# Substitutions in a minibinder against a high-potential iron-sulfur protein

The target is a high-potential iron-sulfur protein from Burkholderiales, a member of a family of small electron carriers. The sequence used may represent a single domain.

Target sequence: MQASRRHFMIIAASLASTAMLSKESWADAPVLSESDPTAQALGYKADASQVDKTKYPKYQTGQVCINCQLYQGKPGSANGPCPIYGGKLVNAKGWCSAYVKKT

The site consists mostly of loops, with a short helical stretch on one side. The starting design is a helical minibinder of 89 residues.

Starting binder sequence: SSKDMAKKILKKVKKFLEKVIDIYEKAGKKVPKDLDKLLKMVEKHIEDPDDEAEAKVIKEQIKKFARKKVKKDGADEEKLKEAEDELDQ

The predicted pose of the binder on its target:
Amino acid sequence: MQASRRHFMIIAASLASTAMLSKESWADAPVLSESDPTAQALGYKADASQVDKTKYPKYQTGQVCINCQLYQGKPGSANGPCPIYGGKLVNAKGWCSAYVKKT
Amino acid sequence: SSKDMAKKILKKVKKFLEKVIDIYEKAGKKVPKDLDKLLKMVEKHIEDPDDEAEAKVIKEQIKKFARKKVKKDGADEEKLKEAEDELDQ
């Protein structure tokens, strides 16, 4: 008696329900604009190559949101939430002065 | 100097984040990984802060994050307010 794919699918759906509740705050998040006052104060650029290295001499080529400790987007994503911007979506190729390398 | 003031602000933000983590631990709740990640970012900025204005922005954004997260997780908002008051002293 294979008790069955129905029981397995129910269990899998139960586990996914928890993940879906966590996902709610992501689906409604606006995209962070470079004109945002917080973004300007932290030097955010949607393209890290546009960072003002004179103002932010700590910036190093290769530092981008997708490899930042704070980035909450999925691997390979084009953008994702960042907690320093209240969960607004930062560009994966962007950068700001709150950058900290992911370990 | 502006960097000295930035460092002082960020050290208070570090203590605030530690108190928020403690709120979760004493309630037996799972500590959000984002709090640990924000703490690591603050610790890095203490080593070489930019300026006072940036530190104040980081402080206000971390306060906003903590309010939203503590409320969403049903953690102790009264203890959070006490920690915020200490941060703003």

Binder helix 2 runs along the target's loops. Its L38 rests against target L70 and P83, and its M41 against target L70, A98 and V100. Around them, binder D34, K40 and H45 form hydrogen bonds, and binder K37 lies beside target Q69. In the following binder loop, D48 and D50 engage target K58. Binder helix 3 uses E54, V57, Q61 and F65 to cover the target's helical residues T38, A41 and L42 and its loop residues P83 and I84.

All structures and outcomes here are computed predictions, with nothing measured in a laboratory. Each variant is compared with the parent sequence, meaning the best design at that point.

## H45K

The H45K variant scores above the starting design. On binder helix 2, H45 hydrogen-bonds to the backbone of target S97 and leans against target A98. Lysine keeps the hydrogen bond and gives up the A98 contact, while binder D48 gains a salt bridge to target K58. A flexible chain may fit beside this target loop more easily than a rigid imidazole ring. H45K is carried forward.

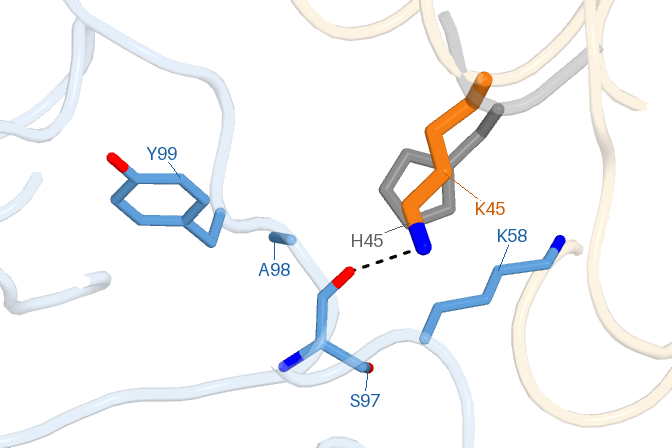
Binder substitution H45K, with the old side chain in gray, the new one in orange, and target K58, S97, A98 and Y99 in blue. These views use one predicted model apiece and draw its polar contacts as dashes; some don't hold up in repeat predictions, and the text doesn't count them.

## L38Y

With L38Y, the modelled interaction gets much weaker, and leucine stays. Tyrosine at this helix 2 position preserves the contacts with target L70 and P83 and adds hydrogen bonds to the backbone of target P83 and I84. The contacts alone do not explain the loss. One possibility is that fitting a hydroxyl into this nonpolar patch costs more than the new bonds return.

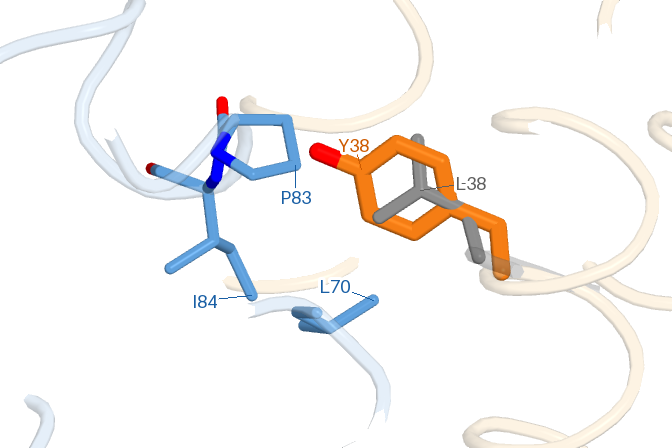
Binder substitution L38Y beside target L70, P83 and I84.

## Q61I

Q61I scores about level with the parent sequence and is not adopted. On binder helix 3, Q61 lies against target T38 and I84 and hydrogen-bonds to the I84 backbone. Isoleucine loses that bond but still touches both residues and also reaches target L42. Nearby contacts shift, with binder L38 trading target L70 for I84 and binder F65 leaving target P83. Extra nonpolar contact may offset the missing bond.

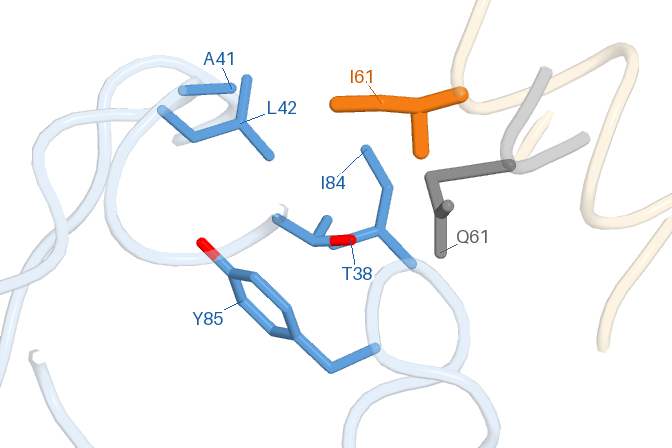
Binder substitution Q61I with target T38, A41, L42, I84 and Y85.

## K45L

The K45L substitution leaves the modelled interaction essentially unchanged, so K45 remains. Leucine exchanges the hydrogen bond to the target S97 backbone for contact with target A98. Binder D48 loses its bonds to target K58, while binder D50, V57 and I58 pick up contacts with target Y56, T38 and L42, respectively. These changes may balance, and a positive charge at binder position 45 appears dispensable.

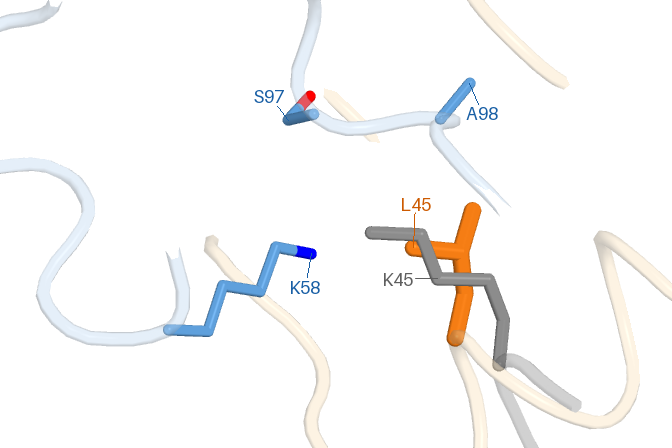
Binder substitution K45L near target K58, S97 and A98.

## Q61H

The Q61H variant scores far below the parent sequence and is set aside. Like glutamine, histidine touches target T38 and I84 and bonds to the I84 backbone, and it adds a hydrogen bond to T38. Nothing in these contacts accounts for the drop. Since isoleucine is tolerated here, the shape of the ring or the cost of burying its nitrogens may be responsible.

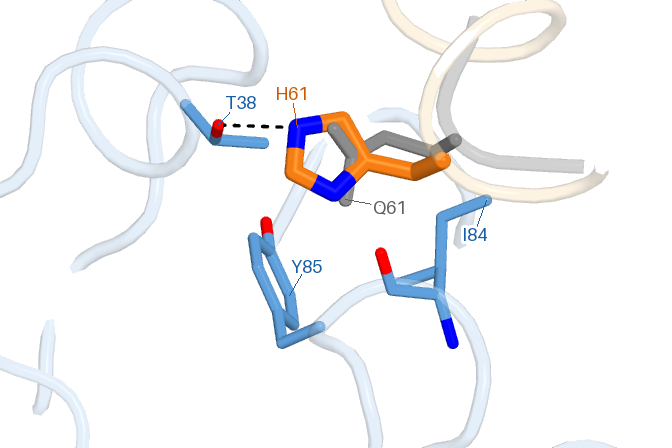
Binder substitution Q61H beside target T38, I84 and Y85.

## L38K

L38K makes the modelled interaction much weaker, and the parent sequence stands. The variant cannot be placed reliably on the target, so its contacts are unknown. Binder L38 sits against the hydrocarbon side chains of target L70 and P83, where a lysine would probably have to shed water without finding a compensating charge.

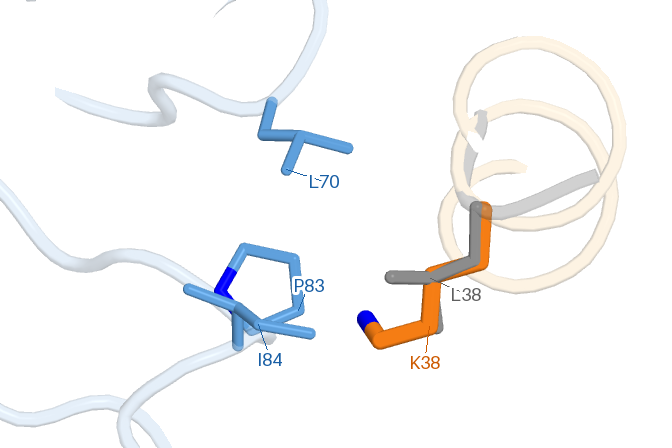
Binder substitution L38K, overlaid on the pose of the parent sequence, with target L70, P83 and I84.

## K37Y

With K37Y, the modelled interaction gets stronger. Both lysine and tyrosine at this helix 2 position lie against target Q69, so no new partner explains the gain. An aromatic ring may give the glutamine a broader, less mobile surface to rest on. The parent sequence becomes H45K+K37Y.

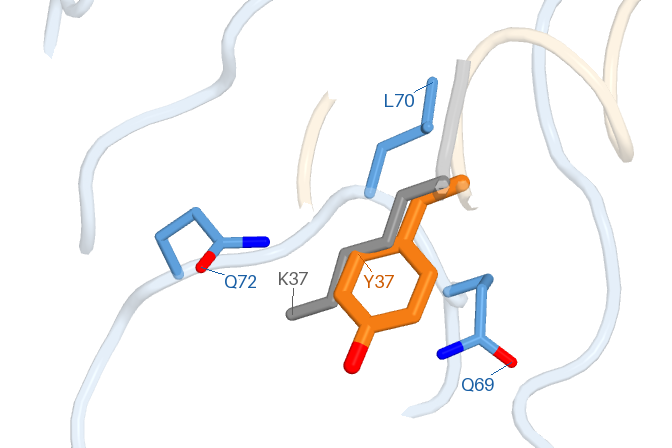
Binder substitution K37Y with target Q69, L70 and Q72.

## Q61H, repeated

Made in the updated parent sequence, Q61H again scores far below it and is discarded. Histidine touches and hydrogen-bonds to target T38, but this time it loses both the contact with target I84 and the bond to its backbone. Because the large drop occurs with and without the I84 contacts, a poor fit of histidine itself is a likelier cause than any one lost bond.

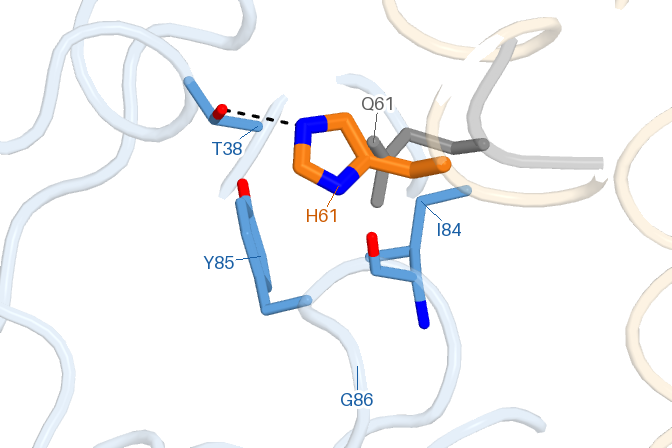
Binder substitution Q61H with target T38, I84, Y85 and G86.

## L38F

The L38F variant scores above the parent sequence. Phenylalanine keeps the contacts with target L70 and P83 and extends to target I84. Binder M41 loses touch with target L70, while binder K40 gains contact with target V100 and hydrogen bonds to target Q69 and the K101 backbone.

The larger nonpolar side chain probably covers the patch more completely. Tyrosine differs only by a hydroxyl yet scores far below leucine in an earlier parent sequence, which suggests that the site accepts a ring provided its tip is nonpolar. The parent sequence becomes H45K+K37Y+L38F.

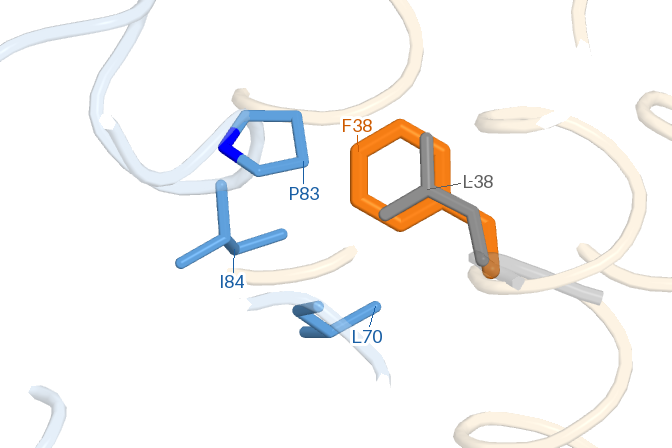
Binder substitution L38F beside target L70, P83 and I84.

## I58V

I58V makes no appreciable difference to the modelled interaction and is not kept. On binder helix 3, both isoleucine and valine only graze target L42 and I84. A few contacts shift around binder K40, K45 and P49, but removing one carbon from so marginal a side chain appears to matter little.

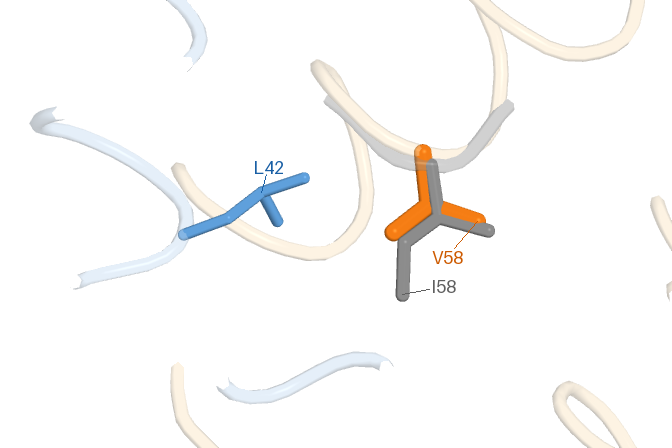
Binder substitution I58V near target L42.

## Q61D

The modelled interaction gets much weaker with Q61D, so glutamine is retained. Aspartate still touches target I84 but loses the backbone hydrogen bond and the contact with target T38. On helix 2, binder K40 lets go of target Q69, and binder K44 of the target Y99 backbone. Isoleucine also lacks the I84 bond without penalty, so the likelier problem is a short, charged side chain against a largely nonpolar surface.

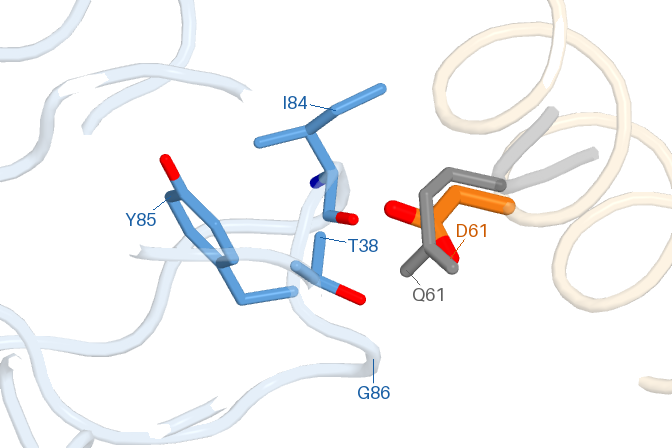
Binder substitution Q61D with target T38, I84, Y85 and G86.

## F65H

F65H scores on a par with the parent sequence, which stays as it is. On binder helix 3, F65 rests against target P83, whereas histidine only brushes it. Binder D34 also loses contact with that proline, and binder I58 meets target L42. The phenyl ring at position 65 therefore seems to contribute little.

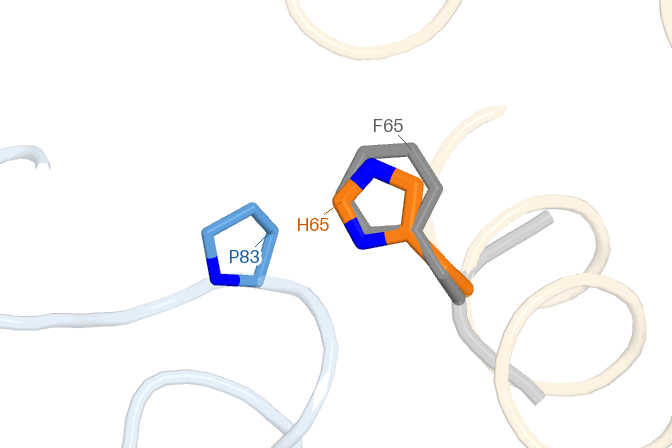
Binder substitution F65H beside target P83.

## K68T

With K68T, the modelled interaction holds steady, and the substitution is not carried forward. Binder K68, further along helix 3, has only a glancing contact with target G86, and threonine has no consistent contact at all. The position probably lies outside the working interface.

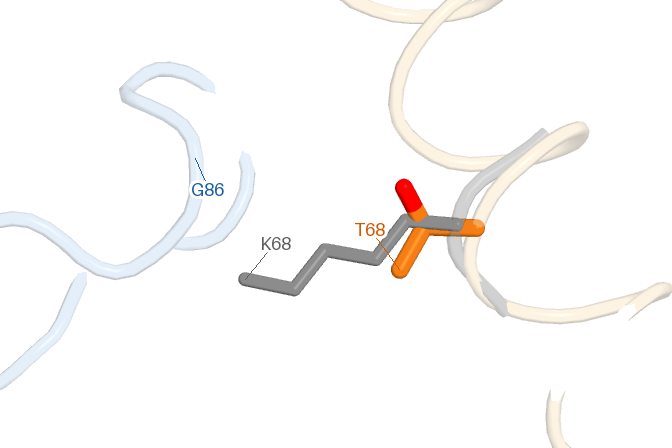
Binder substitution K68T near target G86.

## F38E

The F38E variant scores below the parent sequence, so phenylalanine stays. Glutamate hardly reaches target L70, P83 and I84, all of which the ring covers. Binder M41 regains target L70, but binder K40 loses its hydrogen bonds to target Q69 and the K101 backbone. Together with the lysine and tyrosine variants, this suggests that the patch disfavors charged or polar groups.

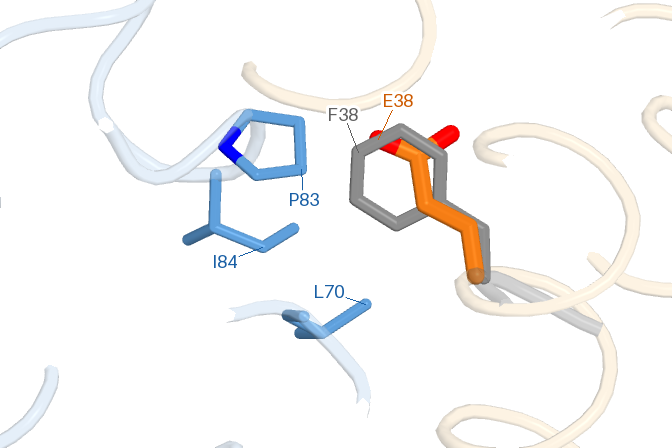
Binder substitution F38E with target L70, P83 and I84.

## K44F

K44F scores about the same as the parent sequence and is not adopted. On binder helix 2, K44 lies along target V100 and hydrogen-bonds to the target Y99 backbone. Phenylalanine keeps only the V100 contact. Binder D48 also loses its salt bridge to target K58, and binder K45 comes close to that like-charged residue. These polar contacts seem to add little net benefit, perhaps because water competes for them.

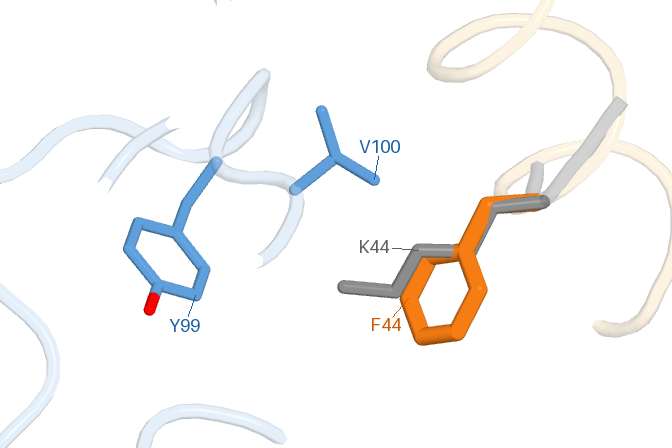
Binder substitution K44F beside target Y99 and V100.

## K45M

The modelled interaction is about as strong with K45M as without it, and lysine is kept. Methionine gives up the hydrogen bonds to target S97 and only skims that residue and target A98. Binder D48 loses its bonds to target K58, while binder V57 and I58 add contacts among target T38, L42 and I84. As leucine behaves similarly, the earlier gain from H45K may owe more to removing histidine than to adding lysine.

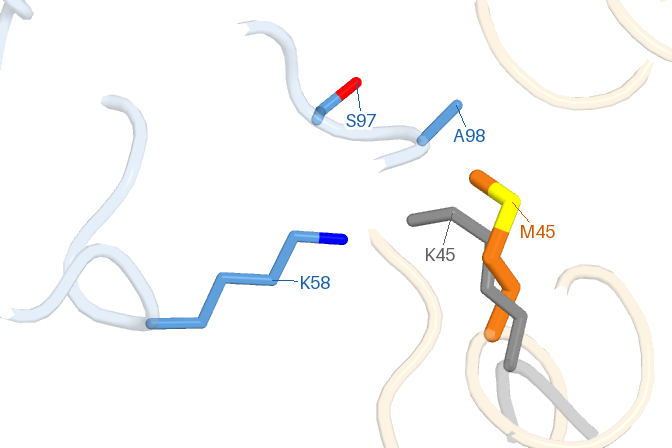
Binder substitution K45M near target K58, S97 and A98.

## K40W

K40W weakens the modelled interaction and is not carried forward. On binder helix 2, K40 hydrogen-bonds to target Q69, T103 and the K101 backbone, and its chain lies against target Q69 and V100. Tryptophan makes only faint contact with target Q69 and T103. Hydrogen bonds from binder K44 to target Y99 and from binder K45 to the target S97 side chain also disappear. A bulky indole probably cannot reach among these polar groups as a slender lysine does.

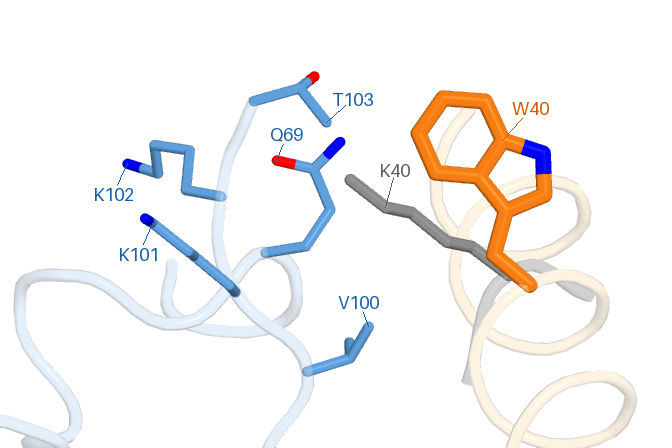
Binder substitution K40W with target Q69, V100, K101, K102 and T103.

## The resulting design

The best design is H45K+K37Y+L38F. It scores far above the starting design, and its interface is predicted with confidence.

Final binder sequence: SSKDMAKKILKKVKKFLEKVIDIYEKAGKKVPKDLDYFLKMVEKKIEDPDDEAEAKVIKEQIKKFARKKVKKDGADEEKLKEAEDELDQ

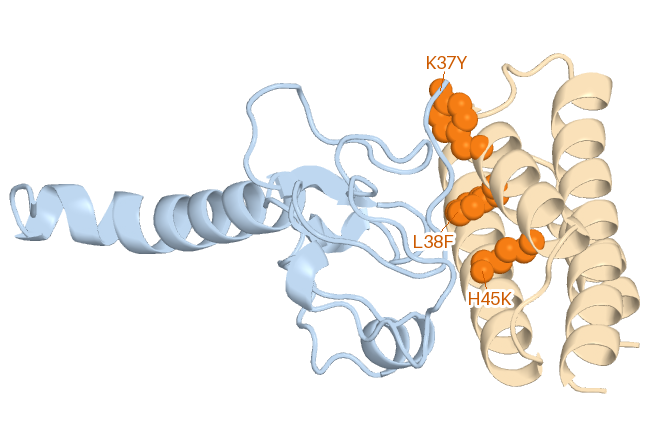
The final complex, with the target in pale blue, the binder in pale orange, and the side chains of H45K+K37Y+L38F as orange spheres.

## What the predictions favor

Binder positions 38 and 61 are the most sensitive of those varied, and with position 40 they appear to carry the interface. At 38, the predictions favor a large, wholly nonpolar side chain over target L70, P83 and I84, with phenylalanine ahead of leucine. At 61, they favor an uncharged, non-aromatic side chain that spans target T38 and I84, either glutamine or isoleucine. At 40, lysine is preferred to tryptophan, probably because it reaches target Q69, K101 and T103.

Beside target Q69, tyrosine is favored over lysine at binder position 37. At binder position 45, lysine improves on histidine, and leucine or methionine does about as well as lysine. Binder positions 44, 58, 65 and 68 each tolerate the one substitution tried. Binder M41, E54, V57 and the aspartates facing target K58 are among the contacts never varied, so their importance is untested.

The predictions argue against tyrosine, lysine or glutamate at binder position 38, histidine or aspartate at 61, and tryptophan at 40. Around target P83 and I84, they favor a good fit to the nonpolar surface over additional hydrogen bonds.